Researcher: How does a binder cover exposed hydrophobic side chains when acidic ones sit right beside them? That is the problem at this site on a blue (type 1) copper domain-containing protein.

The target sequence is: MIRRRRFLTVTAASTVPLVAGCTGANNGGSGRDGATVEETSDVSMTGNQFQPRNIHVDAGTTVTWSNDDDFDHTVTSASENWDKDTNVSGEGQTTHTFENNGVYDVYCTIHGGSDLSGMSMKVGVGDATIESPLGGDSGGSGEDPY

The starting minibinder, of 70 residues, is: DEEIILFYLILYRILSLYKILKFMLKNGMKNKYSRKIMIEIEKLYQYAKEEGFDKEMKPLLKIIEKDYQQ

Structure prediction before any mutation:
């Protein structure tokens, strides 16, 4: 049994108190309309979310998902135009090369749903446009063009 | 001592949630509610890790996550 290990490393400010008291309320259904689409091929899995949640890449681009959480996530297809179901351990990563135009739906089978609730994201490829970005807020855009 | 008591308090809470989760999964109830339970288990695991119990708790978390993915 563990004794007196890490006793002084209490970073109690790290959401420790009553973490179970957080209702986990932010797993989808945010009620926000619209969100940004980022031009990047690097996605972080952190805080039980894909970040960025909406990305765009050119056809032929390899996207990398990196798991920055201590527990498992998956990168799993949620649309019919591709087929991936990969478990990614903490500090691990996985990749996929998107050759064809299209919008690809992605979810984590642990923290999200194939209906794109919870931990889910979209990848737009080539000429495809993400018409309904996930997790957006149209009201908070003070830095929008105008 | 206090460290051992804390370990078993966290363990007991995780196992209690896991029991509910297994019942839900056995009955085909993988939905937003089972996901909330899984997230709570993971928050408890994170707390256990911060208290120095990662070695003891990680195998349990791996088992729970595997069951949830099936």
């Amino acid at each position: 049994m563990i004794r007196r290990r890490r006793f002084l490393t209490v970073t109690a400010a790290s959401t420790v108190p009553l973490v179970a008291g957080c209702t986990g309320a932010n797993n989808g259904g945010s009620g926000r309309d619209g969100a940004t689409v980022e031009e990047t091929s690097d996605v972080s899995m952190t805080g039980n979310q894909f970040q960025p949640r909406n990305i765009h890449v050119d056809a032929g681009t390899t996207v990398t998902w990196s798991n920055d959480d201590d527990f498992d996530h998956t990168v799993t297809s949620a649309s019919e135009n591709w087929d991936k179901d990969t478990n990614v351990s903490g500090e691990g990563q996985t990749t996929h090369t998107f050759e064809n135009n299209g919008v690809y739906d992605v979810y984590c089978t642990i923290h999200g749903g194939s209906d794109l609730s919870g931990m889910s994201m979209k990848v737009g490829v080539g000429d495809a446009t993400i018409e309904s970005p996930l997790g957006g807020d149209s009201g908070g855009s003070g830095e929008d063009p105008y | 001592d206090e460290e051992i008591i804390l370990f078993y308090l966290i363990l007991y809470r995780i196992l209690s949630l896991y029991k509910i989760l297994k019942f839900m999964l056995k009955n085909g109830m993988k939905n937003k509610y089972s996901r909330k339970i899984m997230i709570e288990i993971e928050k408890l695991y994170q707390y256990a890790k911060e208290e120095g119990f990662d070695k003891e708790m990680k195998p349990l978390l791996k088992i729970i996550e595997k069951d949830y993915q099936q």

Modeller: The structures and binding effects are computed, not measured, and may be mistaken. The site is mostly loops, with target F71 between D70 and D72, and I110 and H111 nearby. From binder helix 2, R35 lies against target H111 and G112, E42 meets F71 and H111, and K49 forms a salt bridge with D70. From helix 3, L61 covers target F71, Y68 and Q69 meet I110, and K62 and E65 approach D72.

Researcher: What happens with D1->Y/K49->R?

Modeller: The pair is predicted to be strongly damaging, so the start remains the baseline. Binder D1 has no lasting target contact, while K49 pairs with target D70. Arginine keeps the charge but changes its reach and shape, which might matter. However, this design has no reliable placement on the target, and neither mutation can be singled out.

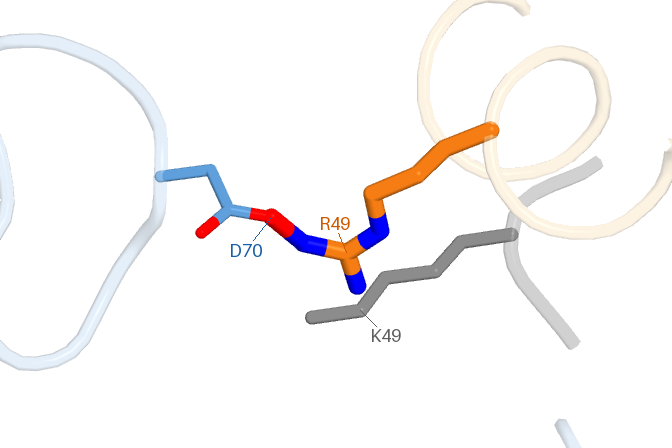
Binder K49->R beside target D70, with the old side chain gray, the new one orange and target residues blue. These views use one predicted model apiece and draw its polar contacts as dashes; the discussion ignores those that don't recur across predictions.

Researcher: And R13->L/E50->Y?

Modeller: These are predicted to be tolerated, with no real change, and are not kept. The binder positions, in helices 1 and 2, make no persistent target contact before or after. The binder shifts and its Q46 comes against target F71, without evident benefit.

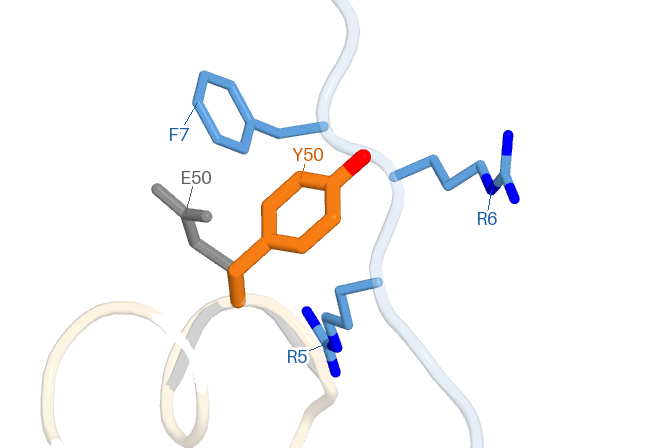
Binder E50->Y with target R5, R6 and F7, the old binder superimposed on the new pose.

Researcher: What about I39->N/E50->T, both in helix 2?

Modeller: That design is predicted to be damaging and is dropped. Binder I39 only grazes target N48 and H111, and E50 has no stable partner there. The new pose is uncertain. A polar asparagine may disturb packing or weaken the helix, but threonine is also a poor helix former, so either could contribute.

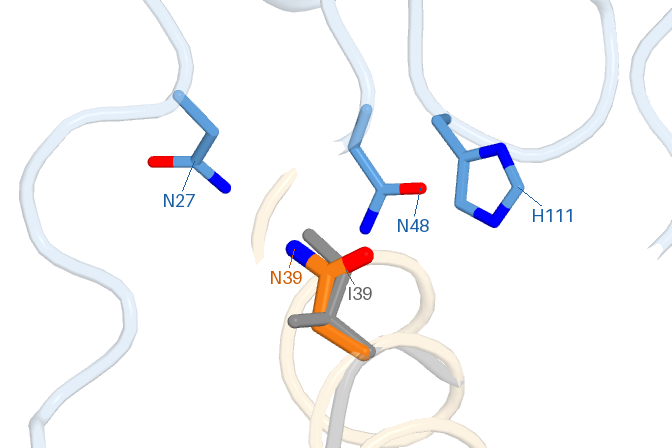
Binder I39->N with target N27, N48 and H111, the variant superimposed on the earlier pose.

Researcher: How does F7->V fare?

Modeller: It is predicted to be tolerated, leaving the baseline as it is. The pose moves, but neither the aromatic ring nor the smaller valine at this helix 1 position engages the target consistently.

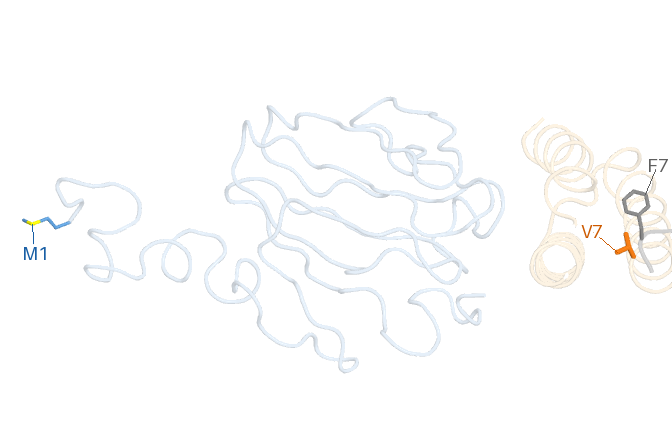
Binder F7->V with target M1.

Researcher: And E3->Y, in the same helix?

Modeller: This mutation is predicted to be neutral and is not retained. Trading a charge for a ring creates no lasting target contact, although the binder settles differently.

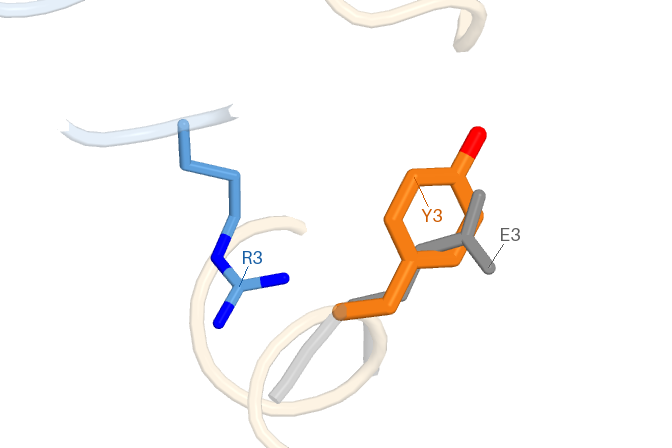
Binder E3->Y with target R3, the old binder overlaid on the new pose.

Researcher: What does I39->E/E51->T do?

Modeller: It is predicted to be damaging, and the baseline stands. Beforehand, binder I39 brushes target N48 and H111, and binder E51 brushes target R5 and V10. Afterwards there is no dependable pose. Another polar replacement for I39 suggests that its hydrophobic character matters, though again a second mutation clouds the inference.

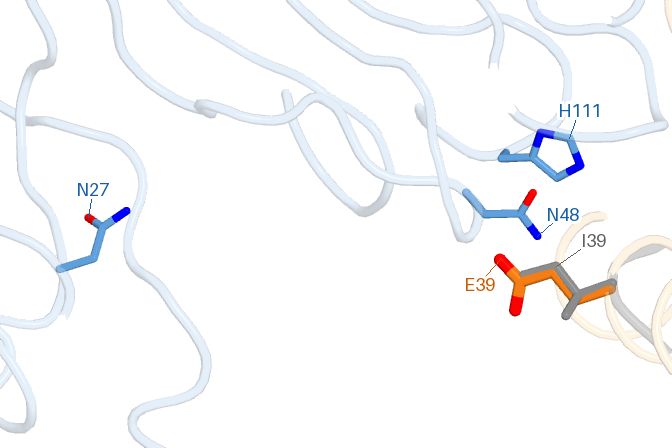
Binder I39->E with target N27, N48 and H111.

Researcher: What about Y47->T/E56->D?

Modeller: Together they are predicted to be tolerated but bring no gain, so neither is kept. The pose shifts, yet these binder positions in helices 2 and 3 have no regular contact with the target in either design.

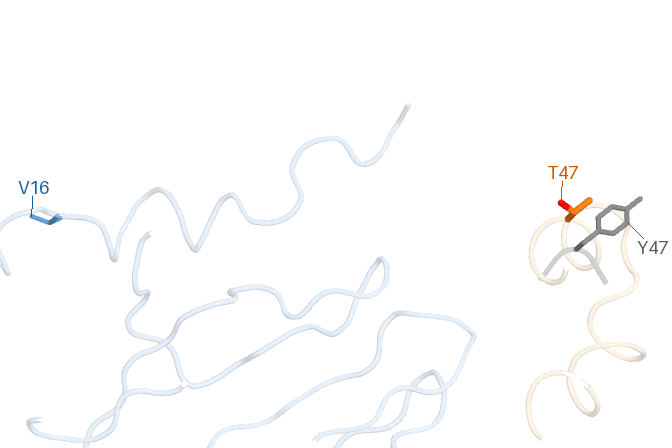
Binder Y47->T with target V16.

Researcher: And Q69->I, near the end of helix 3?

Modeller: That is predicted to be advantageous, and it becomes the baseline. Binder Q69 hydrogen-bonds to target N87 and rests against I110. Isoleucine gives up the bond but keeps the I110 contact, and a nonpolar side chain plausibly suits that nonpolar neighbour better. The binder also repositions, so that its E42 hydrogen-bonds to target N48 and its K62 to the backbone of target D70. Some of the benefit may come from those bonds.

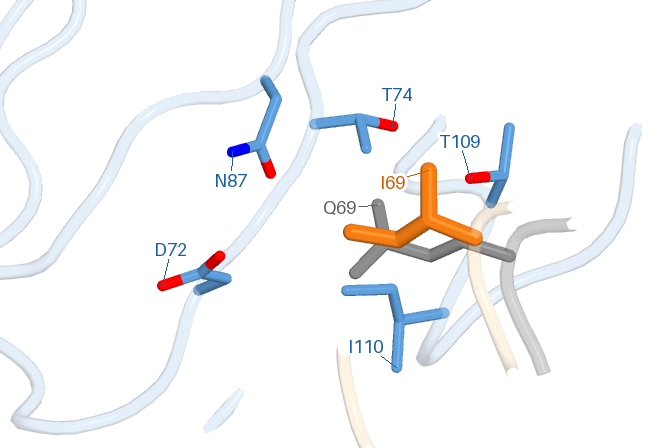
Binder Q69->I among target D72, T74, N87, T109 and I110.

Researcher: On that baseline, what does L9->S do?

Modeller: It is predicted to be tolerated, with little difference, and is left out. Neither leucine nor the small, polar serine holds a target contact from this spot in helix 1.

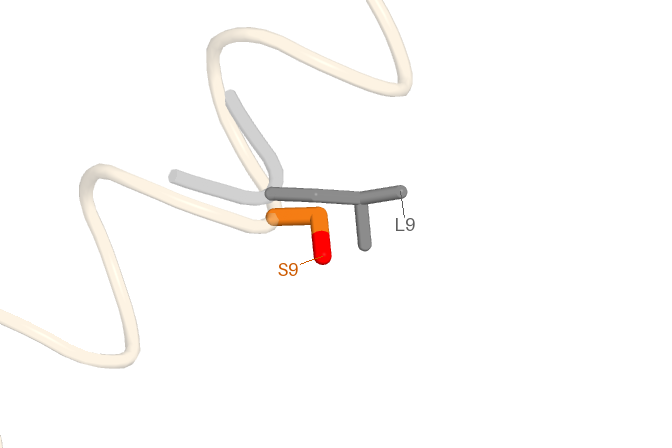
Binder L9->S, with no target residue near enough to show.

Researcher: And E3->K?

Modeller: The charge reversal is predicted to be neutral, so E3 stays. In this baseline, binder E3 leans on target I2, outside the main site. Lysine loses that contact at no apparent cost, suggesting that it contributes little.

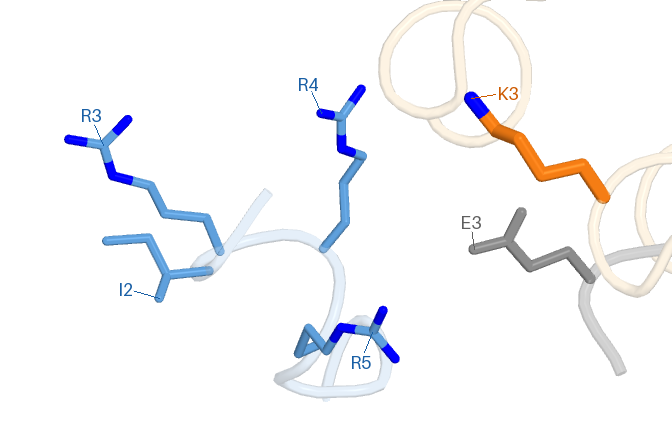
Binder E3->K with target I2, R3, R4 and R5.

Researcher: How about K36->E/L61->H?

Modeller: This design is predicted to be severely damaging and is discarded. In the baseline, binder K36 lies against target Y146, and binder L61 against target F71. The variant cannot be placed with confidence. A more polar, rigid histidine may cover the phenyl ring poorly, but the charge reversal at position 36 could also be responsible.

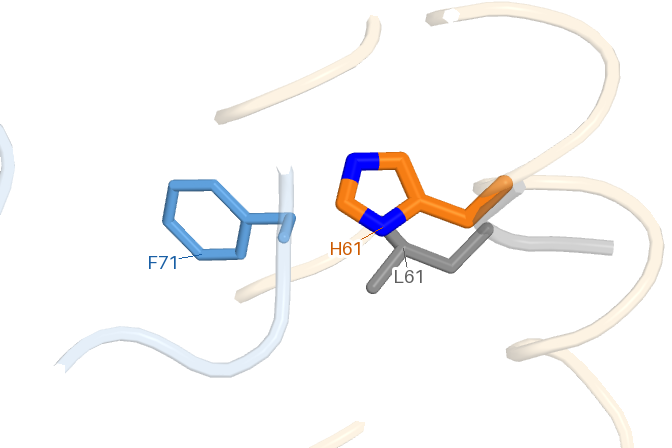
Binder L61->H beside target F71.

Researcher: What happens with K32->E/E65->Q?

Modeller: The pair is predicted to be strongly advantageous, and both mutations enter the baseline. Binder position 32, in helix 2, has no persistent target contact either way. Binder E65 lies against target F71 and D72 and hydrogen-bonds to the D72 backbone, which puts two negative charges close together. Glutamine preserves the packing and the bond without the charge. Relief of that repulsion is the likeliest explanation, though E65->Q is not tested alone.

The pose also adjusts. Binder Y45 gains a hydrogen bond to target D70, and binder K58 takes over from K62 in bonding to the D70 backbone.

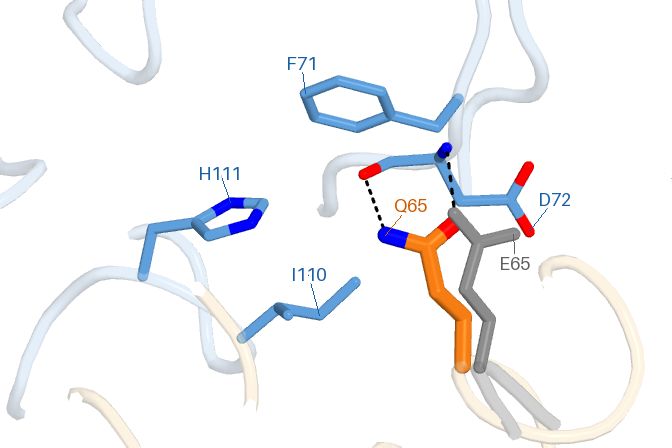
Binder E65->Q with target F71, D72, I110 and H111.

Researcher: What does L9->S do in this background?

Modeller: Once more it is predicted to be tolerated without improvement, and it is not adopted. Binder position 9 still has no lasting contact with the target.

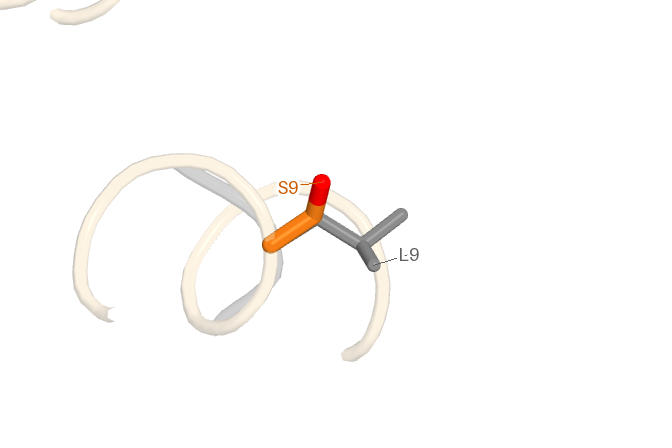
Binder L9->S, with no target residue within drawing range.

Researcher: And L61->M?

Modeller: That is predicted to be strongly damaging, so leucine stays. Methionine still meets target F71, but binder Y45 and K58 lose their hydrogen bonds to target D70, and binder I69 loses a contact it has with target T74 in the baseline. This single mutation shows that hydrophobicity alone is not enough in the predictions. Leucine's branched shape may seat helix 3 in a way that the longer, more flexible methionine does not.

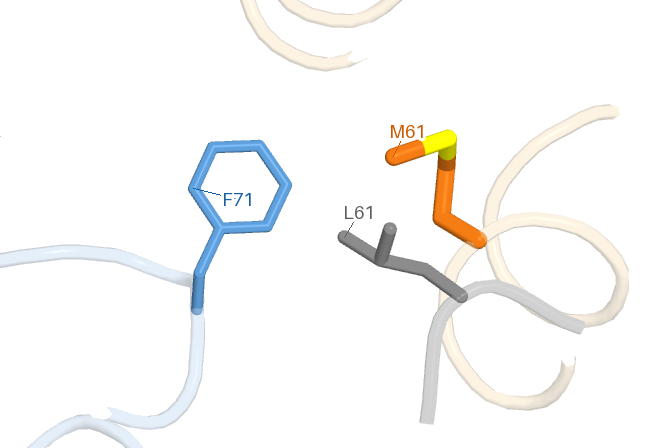
Binder L61->M beside target F71.

Researcher: What about R35->H?

Modeller: Histidine there is predicted to be highly damaging and is not kept. Binder R35 stretches along target H111 and G112 and hydrogen-bonds to S117. Histidine instead offers only a bond to the G112 backbone. The pose moves, and binder K58 loses its bond to the target D70 backbone. Arginine's length probably lets it both cover this loop and reach a polar partner.

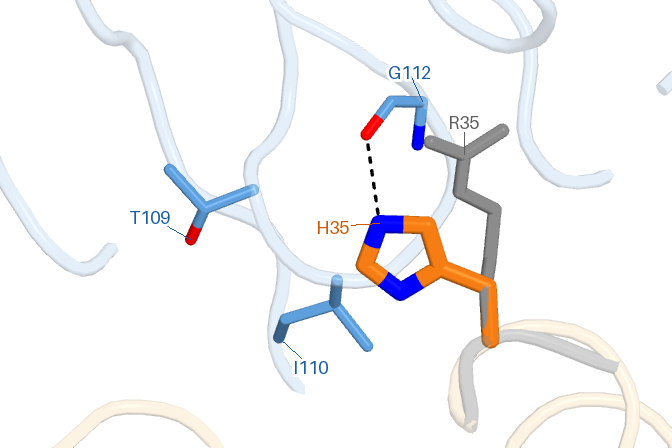
Binder R35->H with target T109, I110 and G112, the old binder overlaid on the new pose.

Researcher: How does L61->W/I69->Q fare?

Modeller: It is predicted to be severely damaging, and the baseline holds. Binder L61 covers target F71 and binder I69 contacts target T74 and I110, whereas the variant has no trustworthy pose. Tryptophan may be too bulky, and I69->Q undoes an earlier gain, so the two may share the cost.

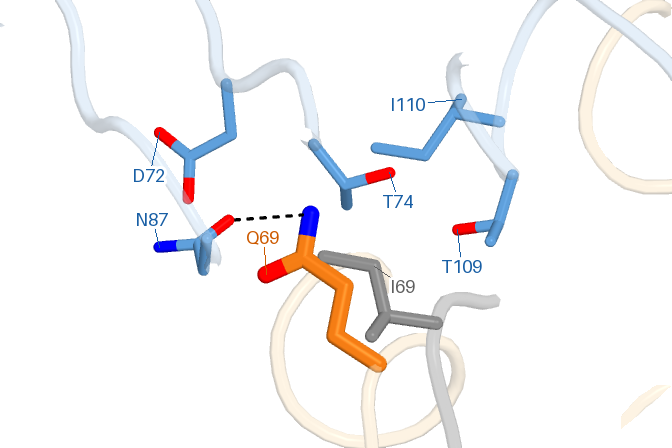
Binder I69->Q among target D72, T74, N87, T109 and I110.

Researcher: And I39->N/Y45->K?

Modeller: These mutations are predicted to be strongly damaging and are set aside. Binder I39 lightly touches target N48 and H111, while binder Y45 both rests on target D70 and hydrogen-bonds to it. Lysine could in principle pair with that aspartate, but no convincing pose emerges. Losing the tyrosine ring, making position 39 polar, or both could explain it.

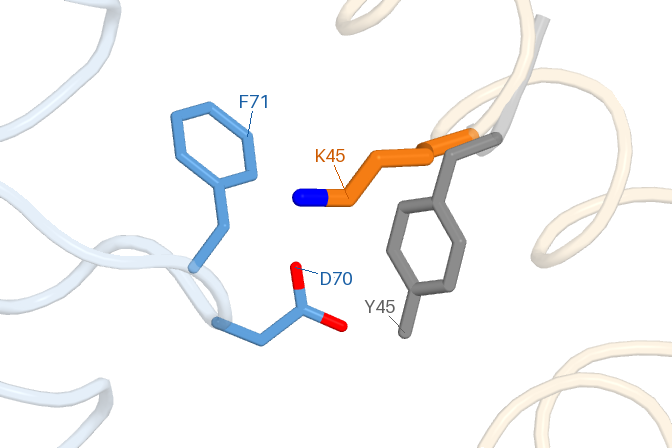
Binder Y45->K with target D70 and F71, the variant overlaid on the earlier pose.

Researcher: What does K43->E do?

Modeller: It is predicted to be tolerated, with essentially no change, and is not carried forward. Although it sits in helix 2 next to binder E42, neither charge at position 43 finds a steady partner on the target.

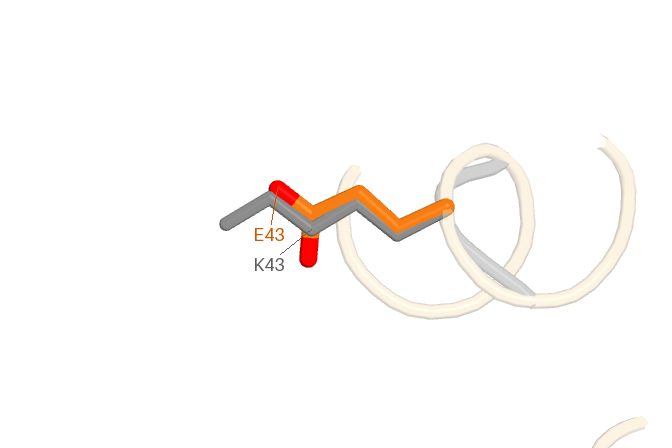
Binder K43->E, the old binder superimposed on the new pose, with no target residue close enough to show.

Researcher: Which design is best overall?

Modeller: The one carrying K32->E/E65->Q/Q69->I. Relative to the start, that combination is predicted to be strongly advantageous, and its interface is modelled with confidence.

Its sequence is: DEEIILFYLILYRILSLYKILKFMLKNGMKNEYSRKIMIEIEKLYQYAKEEGFDKEMKPLLKIIQKDYIQ

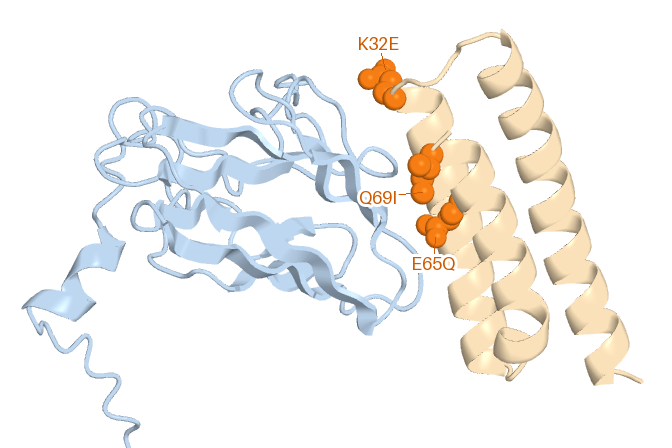
The whole final complex, with the target pale blue, the binder pale orange and the side chains of K32->E/E65->Q/Q69->I as orange spheres.

Researcher: So what does this target want from a binder?

Modeller: The predictions favor closely fitted nonpolar cover for its hydrophobic residues: leucine at binder position 61 on target F71, and isoleucine at 69 against target T74 and I110, with binder Y68 alongside. Around the target's acids, they favor hydrogen-bond donors and positive charges. Binder Y45, Q46, K49 and K58 surround target D70, while binder K62 and a neutral Q65 meet target D72. On the other loop, they favor a long arginine at binder position 35, reaching across target H111 and G112 to S117. Binder E42 bonds to target N48 and H111, and binder K30 to the target T109 backbone, though neither binder position is varied.

The clearest things to avoid are methionine at 61 and histidine at 35. Paired mutations argue more tentatively against an acid at 65, histidine or tryptophan at 61, a polar residue at 39, lysine at 45 and arginine at 49. Designs that change only positions without lasting target contacts are predicted to be tolerated, but offer no gain.